A nanobody on a Bacillaceae response regulator: side chains at the interface

The target is a response regulator from Bacillaceae, and the sequence shown may be one domain of it. Response regulators are bacterial signalling proteins, typically controlled by partner sensor kinases. The binder is a nanobody of 121 residues.

Target sequence: MSTEPCVYVIEEEPAHSMLLSYHIEKLGFKVKQFESATAFFSSSPSAVHYVIASDNLSDMDNLTFCTKIKDTYHQAQLLITTTSTKGKTCTSCQDINHIYKPFSIQTLYEVVSNTFKIPVTK
Starting binder sequence: QVQLQESGGGLVQAGGSLRLSCAASGRTSSIKIVGWFRQAPGKEREFVAAINLNVPLTNYADSVKGRFTISRDNAKNTVYLQMNSLKPEDTAVYYCAAMRYAGGEESFEYWGQGTQVTVSS

Predicted complex (target, then binder):
């Protein structure tokens, strides 16, 4: 009812959002998708435990997004998807996990499970 | 509603092996993750192993890696814990647990009644 955790996927590219959501659901999570940071924060979810977000959102830079998540949802585990290998890593958010595109499906499963501390990790 | 029943516990000498079974009945198609936990008298319940039923992922506590193997038989809705090279420290009541939606250990919502494993020296 009100207790199962949900993964929030914040990705403006529809194909990437649908692919991520499909595999996150296969892992066993419920998923809620948002196409922008503004849409996510406007929804004002009362409990946020798991967030996967693109580092390339057009409406909010990644540093601002990560800072706002940490300030608003202290308990949330945050995973950032990125194509940048090293160039745009947030220094004030250095404990945030990243997954680098392109990634295999198995890599996605392992990184998500480790980031969200799910009992079934590799 | 899901019901879990453990079996296969017993008394075994150190160095021996046992296989525990966790049989699930009821709405088993809703189950995503099955785990094994154990609790020795006077100690906190601790994680032993888990298996994801949808994707090829397993996990083990450091104390049992290399000795214990979790597996499943989809045809029988049964998850197994093969325990090899048993030590007296493995003595505990072993519990099977299941979750419908992935999450931390607090998301395990269905629990069996437990089966006793006793490893004598």
């Amino acid at each position: 009812m009100s207790t199962e955790p949900c993964v929030y996927v914040i990705e403006e590219e529809p194909a990437h959002s649908m692919l991520l959501s499909y595999h996150i659901e296969k892992l066993g999570f419920k998923v809620k998708q948002f196409e922008s940071a503004t849409a996510f924060f406007s929804s004002s979810p009362s409990a946020v435990h798991y967030v996967i977000a693109s580092d390339n959102l057009s409406d909010m830079d990644n540093l601002t997004f990560c800072t706002k998540i940490k300030d608003t949802y202290h308990q949330a585990q945050l995973l950032i998807t990125t194509t940048s290998t090293k160039g745009k890593t947030c220094t004030s958010c250095q404990d945030i996990n990243h997954i680098y595109k392109p990634f295999s499906i198995q890599t996605l499963y392992e990184v998500v499970s480790n980031t969200f501390k799910i009992p079934v990790t590799k | 509603q899901v019901q879990l029943q453990e079996s296969g516990g017993g008394l075994v000498q150190a160095g021996g092996s046992l296989r525990l079974s966790c049989a699930a009945s009821g709405r088993t198609s809703s189950i995503k993750i099955v785990g094994w936990f154990r609790q020795a008298p006077g100690k906190e319940r601790e994680f032993v192993a888990a298996i994801n039923l949808n994707v090829p992922l397993t996990n083990y506590a450091d104390s049992v890696k290399g000795r214990f193997t979790i597996s499943r038989d989809n045809a029988k809705n049964t998850v197994y814990l093969q325990m090899n090279s048993l030590k007296p420290e493995d003595t505990a009541v072993y519990y099977c647990a299941a979750m419908r939606y992935a999450g931390g250990e607090e998301s395990f919502e269905y629990w069996g009644q437990g089966t006793q494993v006793t490893v004598s020296s």

Both chains are numbered sequentially from their first residue, so the nanobody numbers follow no antibody scheme. Structures and outcomes alike are computed, not measured: each reported effect rests on how a structure prediction model rates the interface.

The starting nanobody sits where several target segments meet. Lys26 and Leu27 lie in one target helix, with Gly28 and Phe29 in the loop after it; Tyr109 belongs to another helix; Pro119 and Val120 lie in a loop near the end of the chain. From CDR1, binder Lys32 lies against Gly28 and Ile33 against Val120. In CDR2, the side chains of Asn52, Asn54 and Asn59 hydrogen-bond to the backbone of Leu27, Lys26 and Pro119, while Val55 and Leu57 cover Tyr109. In CDR3, Tyr101 rests on Glu4 and Lys30, and Ala102 pairs backbone to backbone with Gly28.

1. In the Asn52→Val/Val55→Phe variant, recognition of the target is predicted to be poorer. Both positions are in CDR2. Asn52 bonds through its side chain to the backbone of Leu27 and touches Val120; Val55 lies against Lys26 and Tyr109. With both changes the model no longer settles on a reliable arrangement. Valine has no polar side chain with which to keep the bond to Leu27, which probably contributes, but the two changes are not separated. The starting design remains the best design so far.

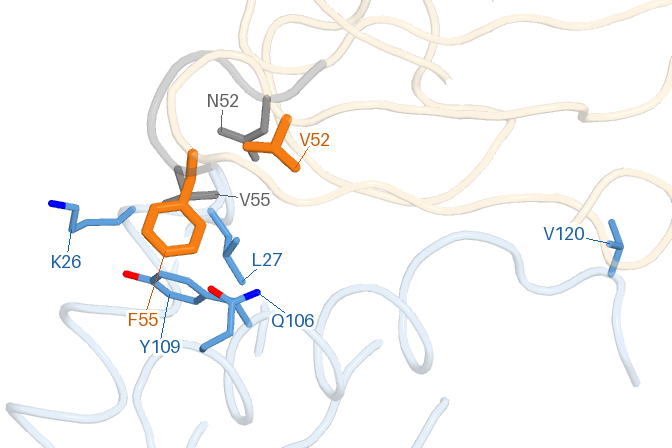
Close-up of Asn52→Val/Val55→Phe with target residues Lys26, Leu27, Gln106, Tyr109 and Val120; the old side chains are gray, the new ones orange and the target's residues blue. Here and below, any dashes link polar atoms that lie close in one sampled model; the text goes by what most predictions agree on, which may be fewer bonds.

2. Basically, Arg100→Leu/Gly104→Pro pushes predicted binding upward. Both residues are in CDR3, at the margin of the interface. Arg100 only grazes target Gly28, and Leu100 has no lasting contact at all. Gly104 comes near Tyr50, Lys117 and Pro119, whereas Pro104 lightly meets Tyr50 alone. The contacts therefore do not explain the gain, nor do they show which change matters. Both are carried forward in the new best design so far.

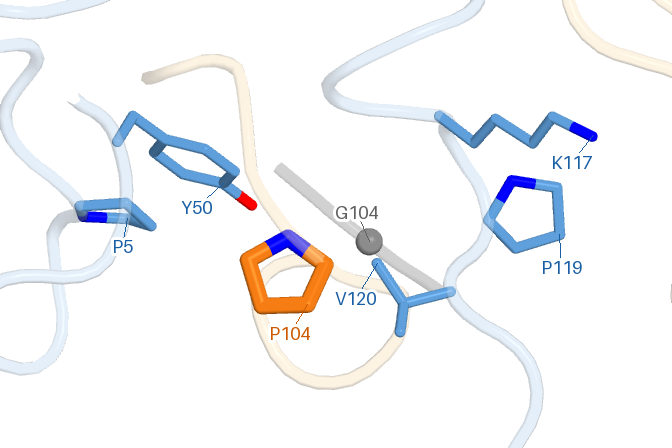
Close-up of Gly104→Pro with target residues Pro5, Tyr50, Lys117, Pro119 and Val120.

3. Owing to Leu57→Phe/Pro104→Lys, the modelled complex weakens greatly. Leu57, in CDR2, lies against the ring of target Tyr109, while Pro104, in CDR3, makes slight contact with Tyr50. In the variant neither new side chain can be placed with confidence. Phenylalanine is as hydrophobic as leucine but larger, so the space beside Tyr109 may be too tight for it. Lysine at 104 arrives at the same time, however, and the loss cannot be assigned to either change. The best design so far is unchanged.

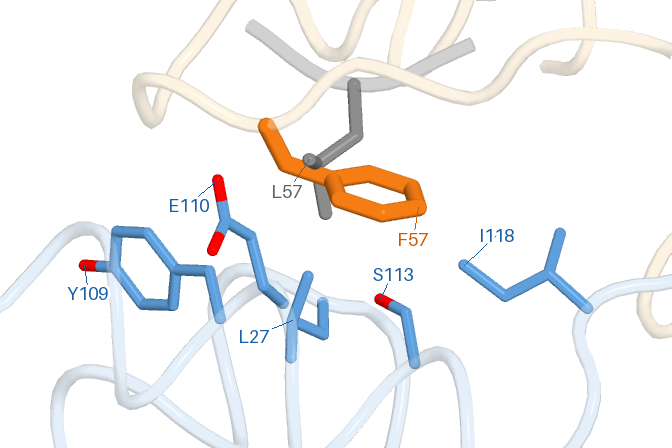
Close-up of Leu57→Phe with target residues Leu27, Tyr109, Glu110, Ser113 and Ile118.

4. According to the prediction, the Asn59→Phe variant binds the target far worse than the best design so far. Asn59 is at the end of CDR2. In the starting design its side chain bonds to the backbone of Pro119, but in the current best it has no steady contact, so the size of the loss is not explained by contacts alone. Phe59 yields no dependable arrangement. One plausible reason is bulk: phenylalanine is much larger than asparagine. The variant is not carried forward.

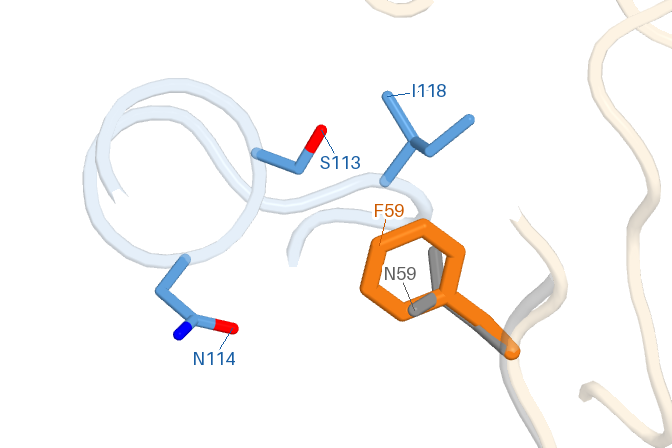
Close-up of Asn59→Phe, the variant laid onto the earlier design's pose, with target residues Ser113, Asn114 and Ile118.

5. There is reason to expect that Glu105→Ser/Ser107→Asn makes binding to the target neither stronger nor weaker. These CDR3 residues have little to do with the target before or after. Glu105 skims Pro119, and Ser105 skims Val120 instead. Ser107 touches nothing steadily, while Asn107 comes lightly up to Thr3 and Pro5. One set of faint contacts replaces another, which is consistent with the flat result. The best design so far stays as it is.

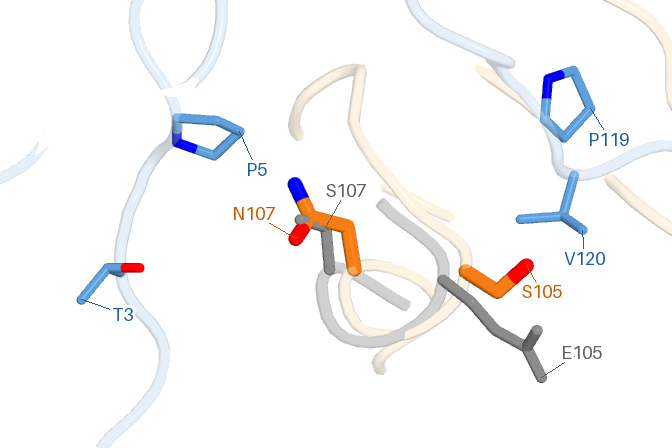
Close-up of Glu105→Ser/Ser107→Asn with target residues Thr3, Pro5, Pro119 and Val120.

6. Checked in silico, Leu57→Gln looks like a large downgrade for the binder. This is a single change, so the predicted loss belongs to position 57 itself. Leucine offers target Tyr109 a hydrophobic surface; glutamine is of similar size but polar, and with it the model finds no convincing placement. The likely reason is that a polar side chain is a poor substitute for leucine against this ring. Leu57 is kept.

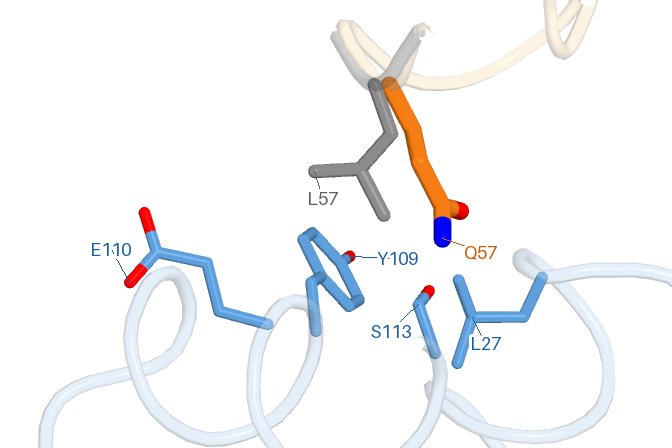
Close-up of Leu57→Gln, the variant laid onto the earlier design's pose, with target residues Leu27, Tyr109, Glu110 and Ser113.

7. In the Tyr101→Trp variant, recognition of the target is predicted to be better. Position 101 is in CDR3. Tyr101 lies over Glu4 and Lys30 of the target. Trp101 keeps both contacts, extends to Phe29 and adds a hydrogen bond to Glu4. The larger aromatic surface of tryptophan probably accounts for the wider coverage. This is a single change, and it is carried forward in the new best design so far.

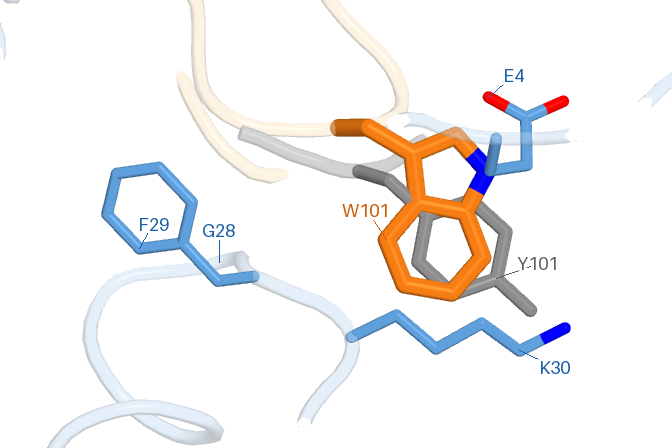
Close-up of Tyr101→Trp with target residues Glu4, Gly28, Phe29 and Lys30.

8. Basically, Leu57→Glu/Ala102→Phe pushes predicted binding sharply downward. Leu57 now covers both Tyr109 and Val120 of the target. Ala102, in CDR3, pairs through its backbone with that of Gly28 and also touches Phe29. Neither Glu57 nor Phe102 has a reliable position in the variant. A charge at 57 is presumably unwelcome where leucine meets hydrophobic side chains, in keeping with the glutamine result. Phenylalanine is also far larger than alanine, but its share of the loss is unknown. The best design so far stands.

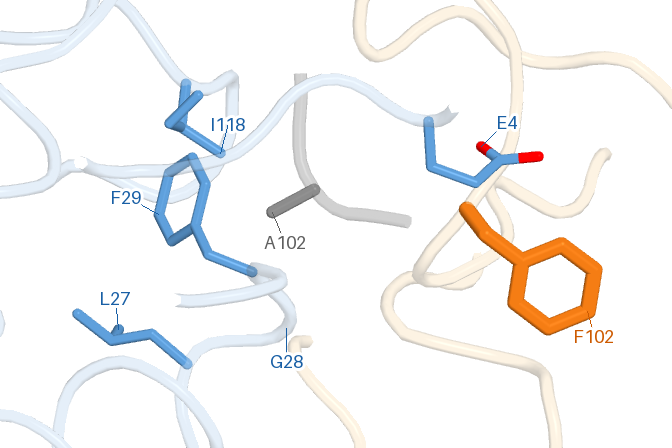
Close-up of Ala102→Phe, the variant laid onto the earlier design's pose, with target residues Glu4, Leu27, Gly28, Phe29 and Ile118.

9. Owing to Trp101→Ser/Ala102→Leu, the modelled complex weakens. The nanobody also takes up a different pose. Trp101 gives up its bond to Glu4 and its coverage of Glu4, Phe29 and Lys30, and Ser101 meets nothing steadily. Ala102 loses its backbone pairing with Gly28, while Leu102 lies against Thr3. Serine is probably too small to replace the surface of tryptophan, though the joint change leaves the role of Leu102 open. Neither change is carried forward.

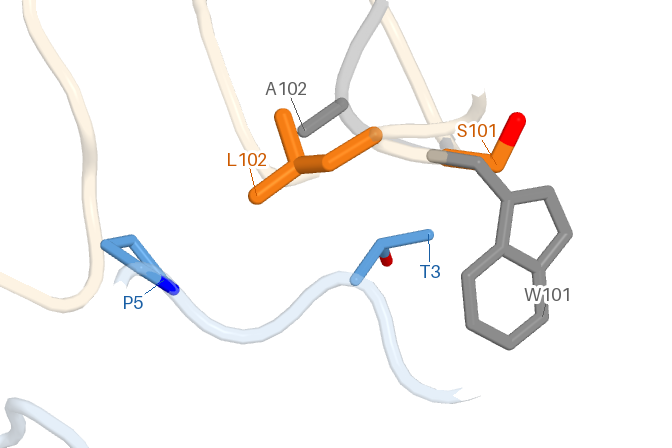
Close-up of Trp101→Ser/Ala102→Leu, the old binder laid onto the new pose, with target residues Thr3 and Pro5.

10. According to the prediction, the Asn59→Gln variant binds the target far worse than the best design so far. Here Asn59 both hydrogen-bonds to the backbone of Pro119 and lies against that residue. Glutamine carries the same amide group on a longer side chain, yet no trustworthy arrangement results. Polarity alone is evidently not enough in the model, and the extra length is the likely problem. Asn59 is retained.

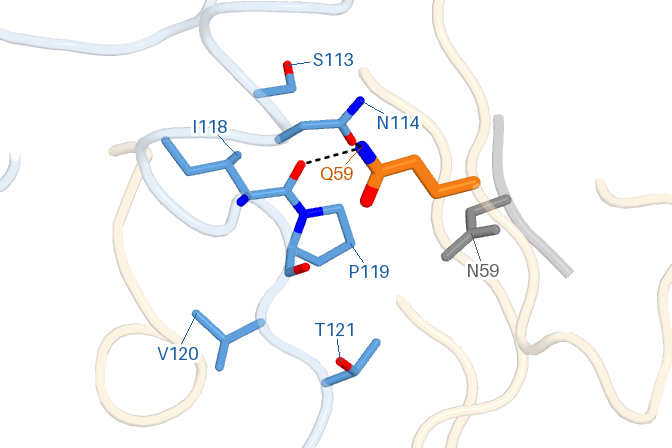
Close-up of Asn59→Gln with target residues Ser113, Asn114, Ile118, Pro119, Val120 and Thr121.

11. There is reason to expect that Ile33→Trp makes binding to the target stronger. Position 33 is in CDR1. Ile33 rests on Val120, while Trp33 rests on Pro119. Around it, Phe47 gains Val120, the side chain of Asn54 bonds to the backbone of Lys26, and Leu57 reaches Glu110. Against this, Leu57 leaves Val120 and Asn59 loses its bond to the backbone of Pro119. With gains and losses so mixed, the contacts do not clearly explain the improvement. The variant becomes the best design so far.

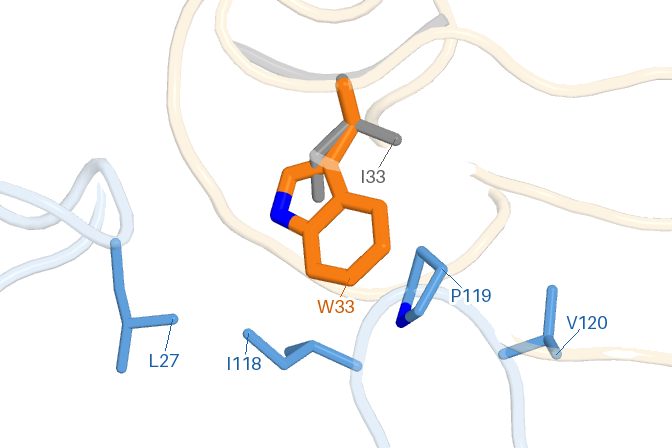
Close-up of Ile33→Trp with target residues Leu27, Ile118, Pro119 and Val120.

12. Checked in silico, Trp101→Asn looks like a downgrade for the binder. Trp101 covers Glu4, Pro5 and Lys30 of the target. Asn101 hydrogen-bonds to Glu4 and touches it, but no longer reaches Pro5 or Lys30; elsewhere, Asn59 loses its packing against Pro119. The bond to Glu4 does not make up for the change, probably because asparagine lacks the broad aromatic surface of tryptophan. Trp101 stays in the best design so far.

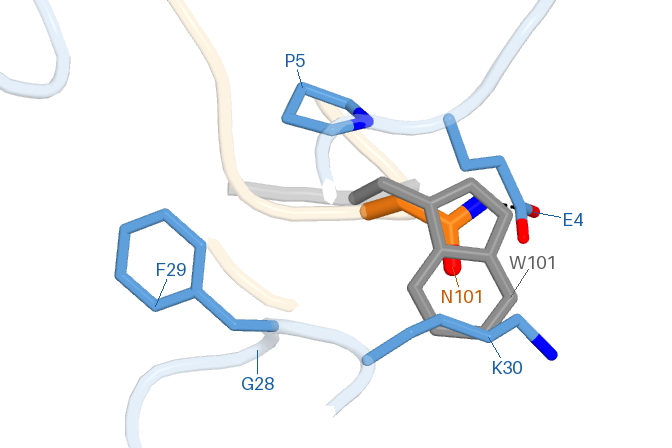
Close-up of Trp101→Asn with target residues Glu4, Pro5, Gly28, Phe29 and Lys30.

13. In the Pro104→Phe/Glu105→Asp variant, recognition of the target is predicted to be far poorer. Pro104 lightly meets Tyr50, Lys117, Ile118 and Pro119. Phe104 covers His49 and Tyr50, and its backbone hydrogen-bonds to Tyr50. Glu105 starts with a backbone pairing to Pro119 and a contact with Val120; Asp105 has neither. Phe47 trades Val120 for Thr121, and Asn59 loses its contact with Pro119. New contacts at 104 evidently do not offset the losses, but the two changes cannot be judged apart. The best design so far is unchanged.

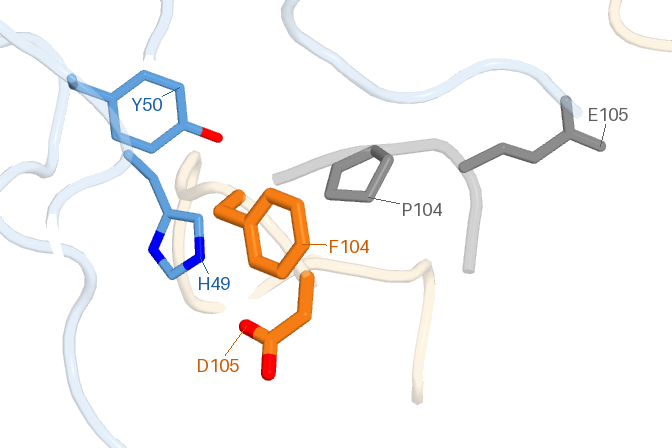
Close-up of Pro104→Phe/Glu105→Asp, the old binder laid onto the new pose, with target residues His49 and Tyr50.

14. Basically, Val55→Asp/Leu57→Ser pushes predicted binding sharply downward. Val55 covers Lys26 and Tyr109, and Leu57 covers Tyr109 and Glu110. In the variant the pose shifts, and neither Asp55 nor Ser57 holds a steady contact with the target. Two hydrophobic side chains give way to one charged and one small polar one, which probably removes much of the grip on Tyr109. The separate effect of Asp55 is unknown. Both original residues are kept.

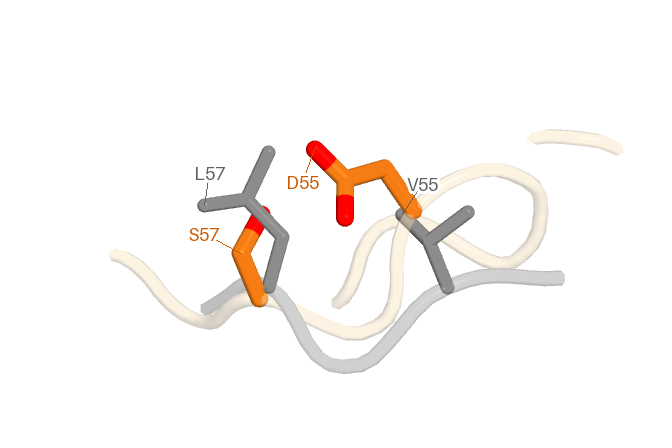
Close-up of Val55→Asp/Leu57→Ser, the old binder laid onto the new pose, with no target residue close enough to be drawn.

15. Owing to Trp33→Ile/Asn52→His, the modelled complex strengthens. Ile33, the residue of the starting design, returns to Val120. His52 keeps the side-chain bond to the backbone of Leu27 and adds contacts with Leu27 and Val120, plausibly because its ring offers more surface than asparagine. Leu57 also gains Val120 and Thr121, and Asn59 recovers its bond to the backbone of Pro119. In exchange, Phe47 leaves Val120, Asn54 loses its bond to the backbone of Lys26, and Asn59 no longer packs on Pro119. The changes are not tested apart. Both are carried forward.

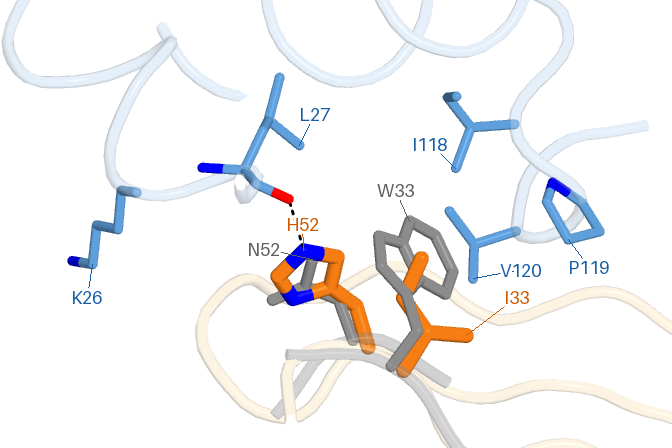
Close-up of Trp33→Ile/Asn52→His with target residues Lys26, Leu27, Ile118, Pro119 and Val120.

This last variant is the best design overall, and its predicted binding is far better than that of the starting design. It differs from the start by Asn52→His, Arg100→Leu, Tyr101→Trp and Gly104→Pro.

Final binder sequence: QVQLQESGGGLVQAGGSLRLSCAASGRTSSIKIVGWFRQAPGKEREFVAAIHLNVPLTNYADSVKGRFTISRDNAKNTVYLQMNSLKPEDTAVYYCAAMLWAGPEESFEYWGQGTQVTVSS

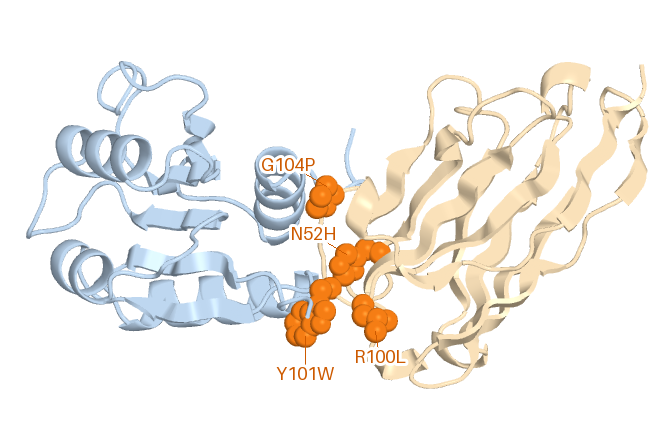
The whole final complex, with the target in pale blue, the binder in pale orange and the side chains that differ from the start as orange spheres.

What this target wants from a binder, as far as the predictions favor anything, is a hydrophobic centre framed by a few well-fitted polar contacts. Leucine at 57 is the clearest requirement. In the final model it covers Tyr109, Glu110, Val120 and Thr121. Glutamine alone costs a great deal there, and phenylalanine, glutamate and serine all appear in variants that fare far worse, though each alongside another change. Position 59 favors asparagine, whose side chain bonds to the backbone of Pro119 and Thr121 in the final model; both larger replacements, phenylalanine and glutamine, are heavily penalized on their own.

Position 101 favors a broad aromatic side chain over Glu4 and its neighbours. Tryptophan is predicted to improve on tyrosine, and asparagine falls short even with a hydrogen bond to Glu4. At 52, a side chain that can bond to the backbone of Leu27 while covering Val120 seems suitable: histidine appears in the best design and valine in a poorer one, but neither is tested alone. Position 33 accepts isoleucine or tryptophan, with no clear verdict between them.

Other lessons are more tentative. Small Ala102, paired with Gly28, and hydrophobic Val55, against Lys26 and Tyr109, are best left alone, since their replacements occur only in losing combinations. Proline at 104 arrives with a gain shared with Leu100, while lysine and phenylalanine there accompany large losses. The predictions advise most firmly against polar substitution at 57, extra length or bulk at 59, and loss of the aromatic surface at 101.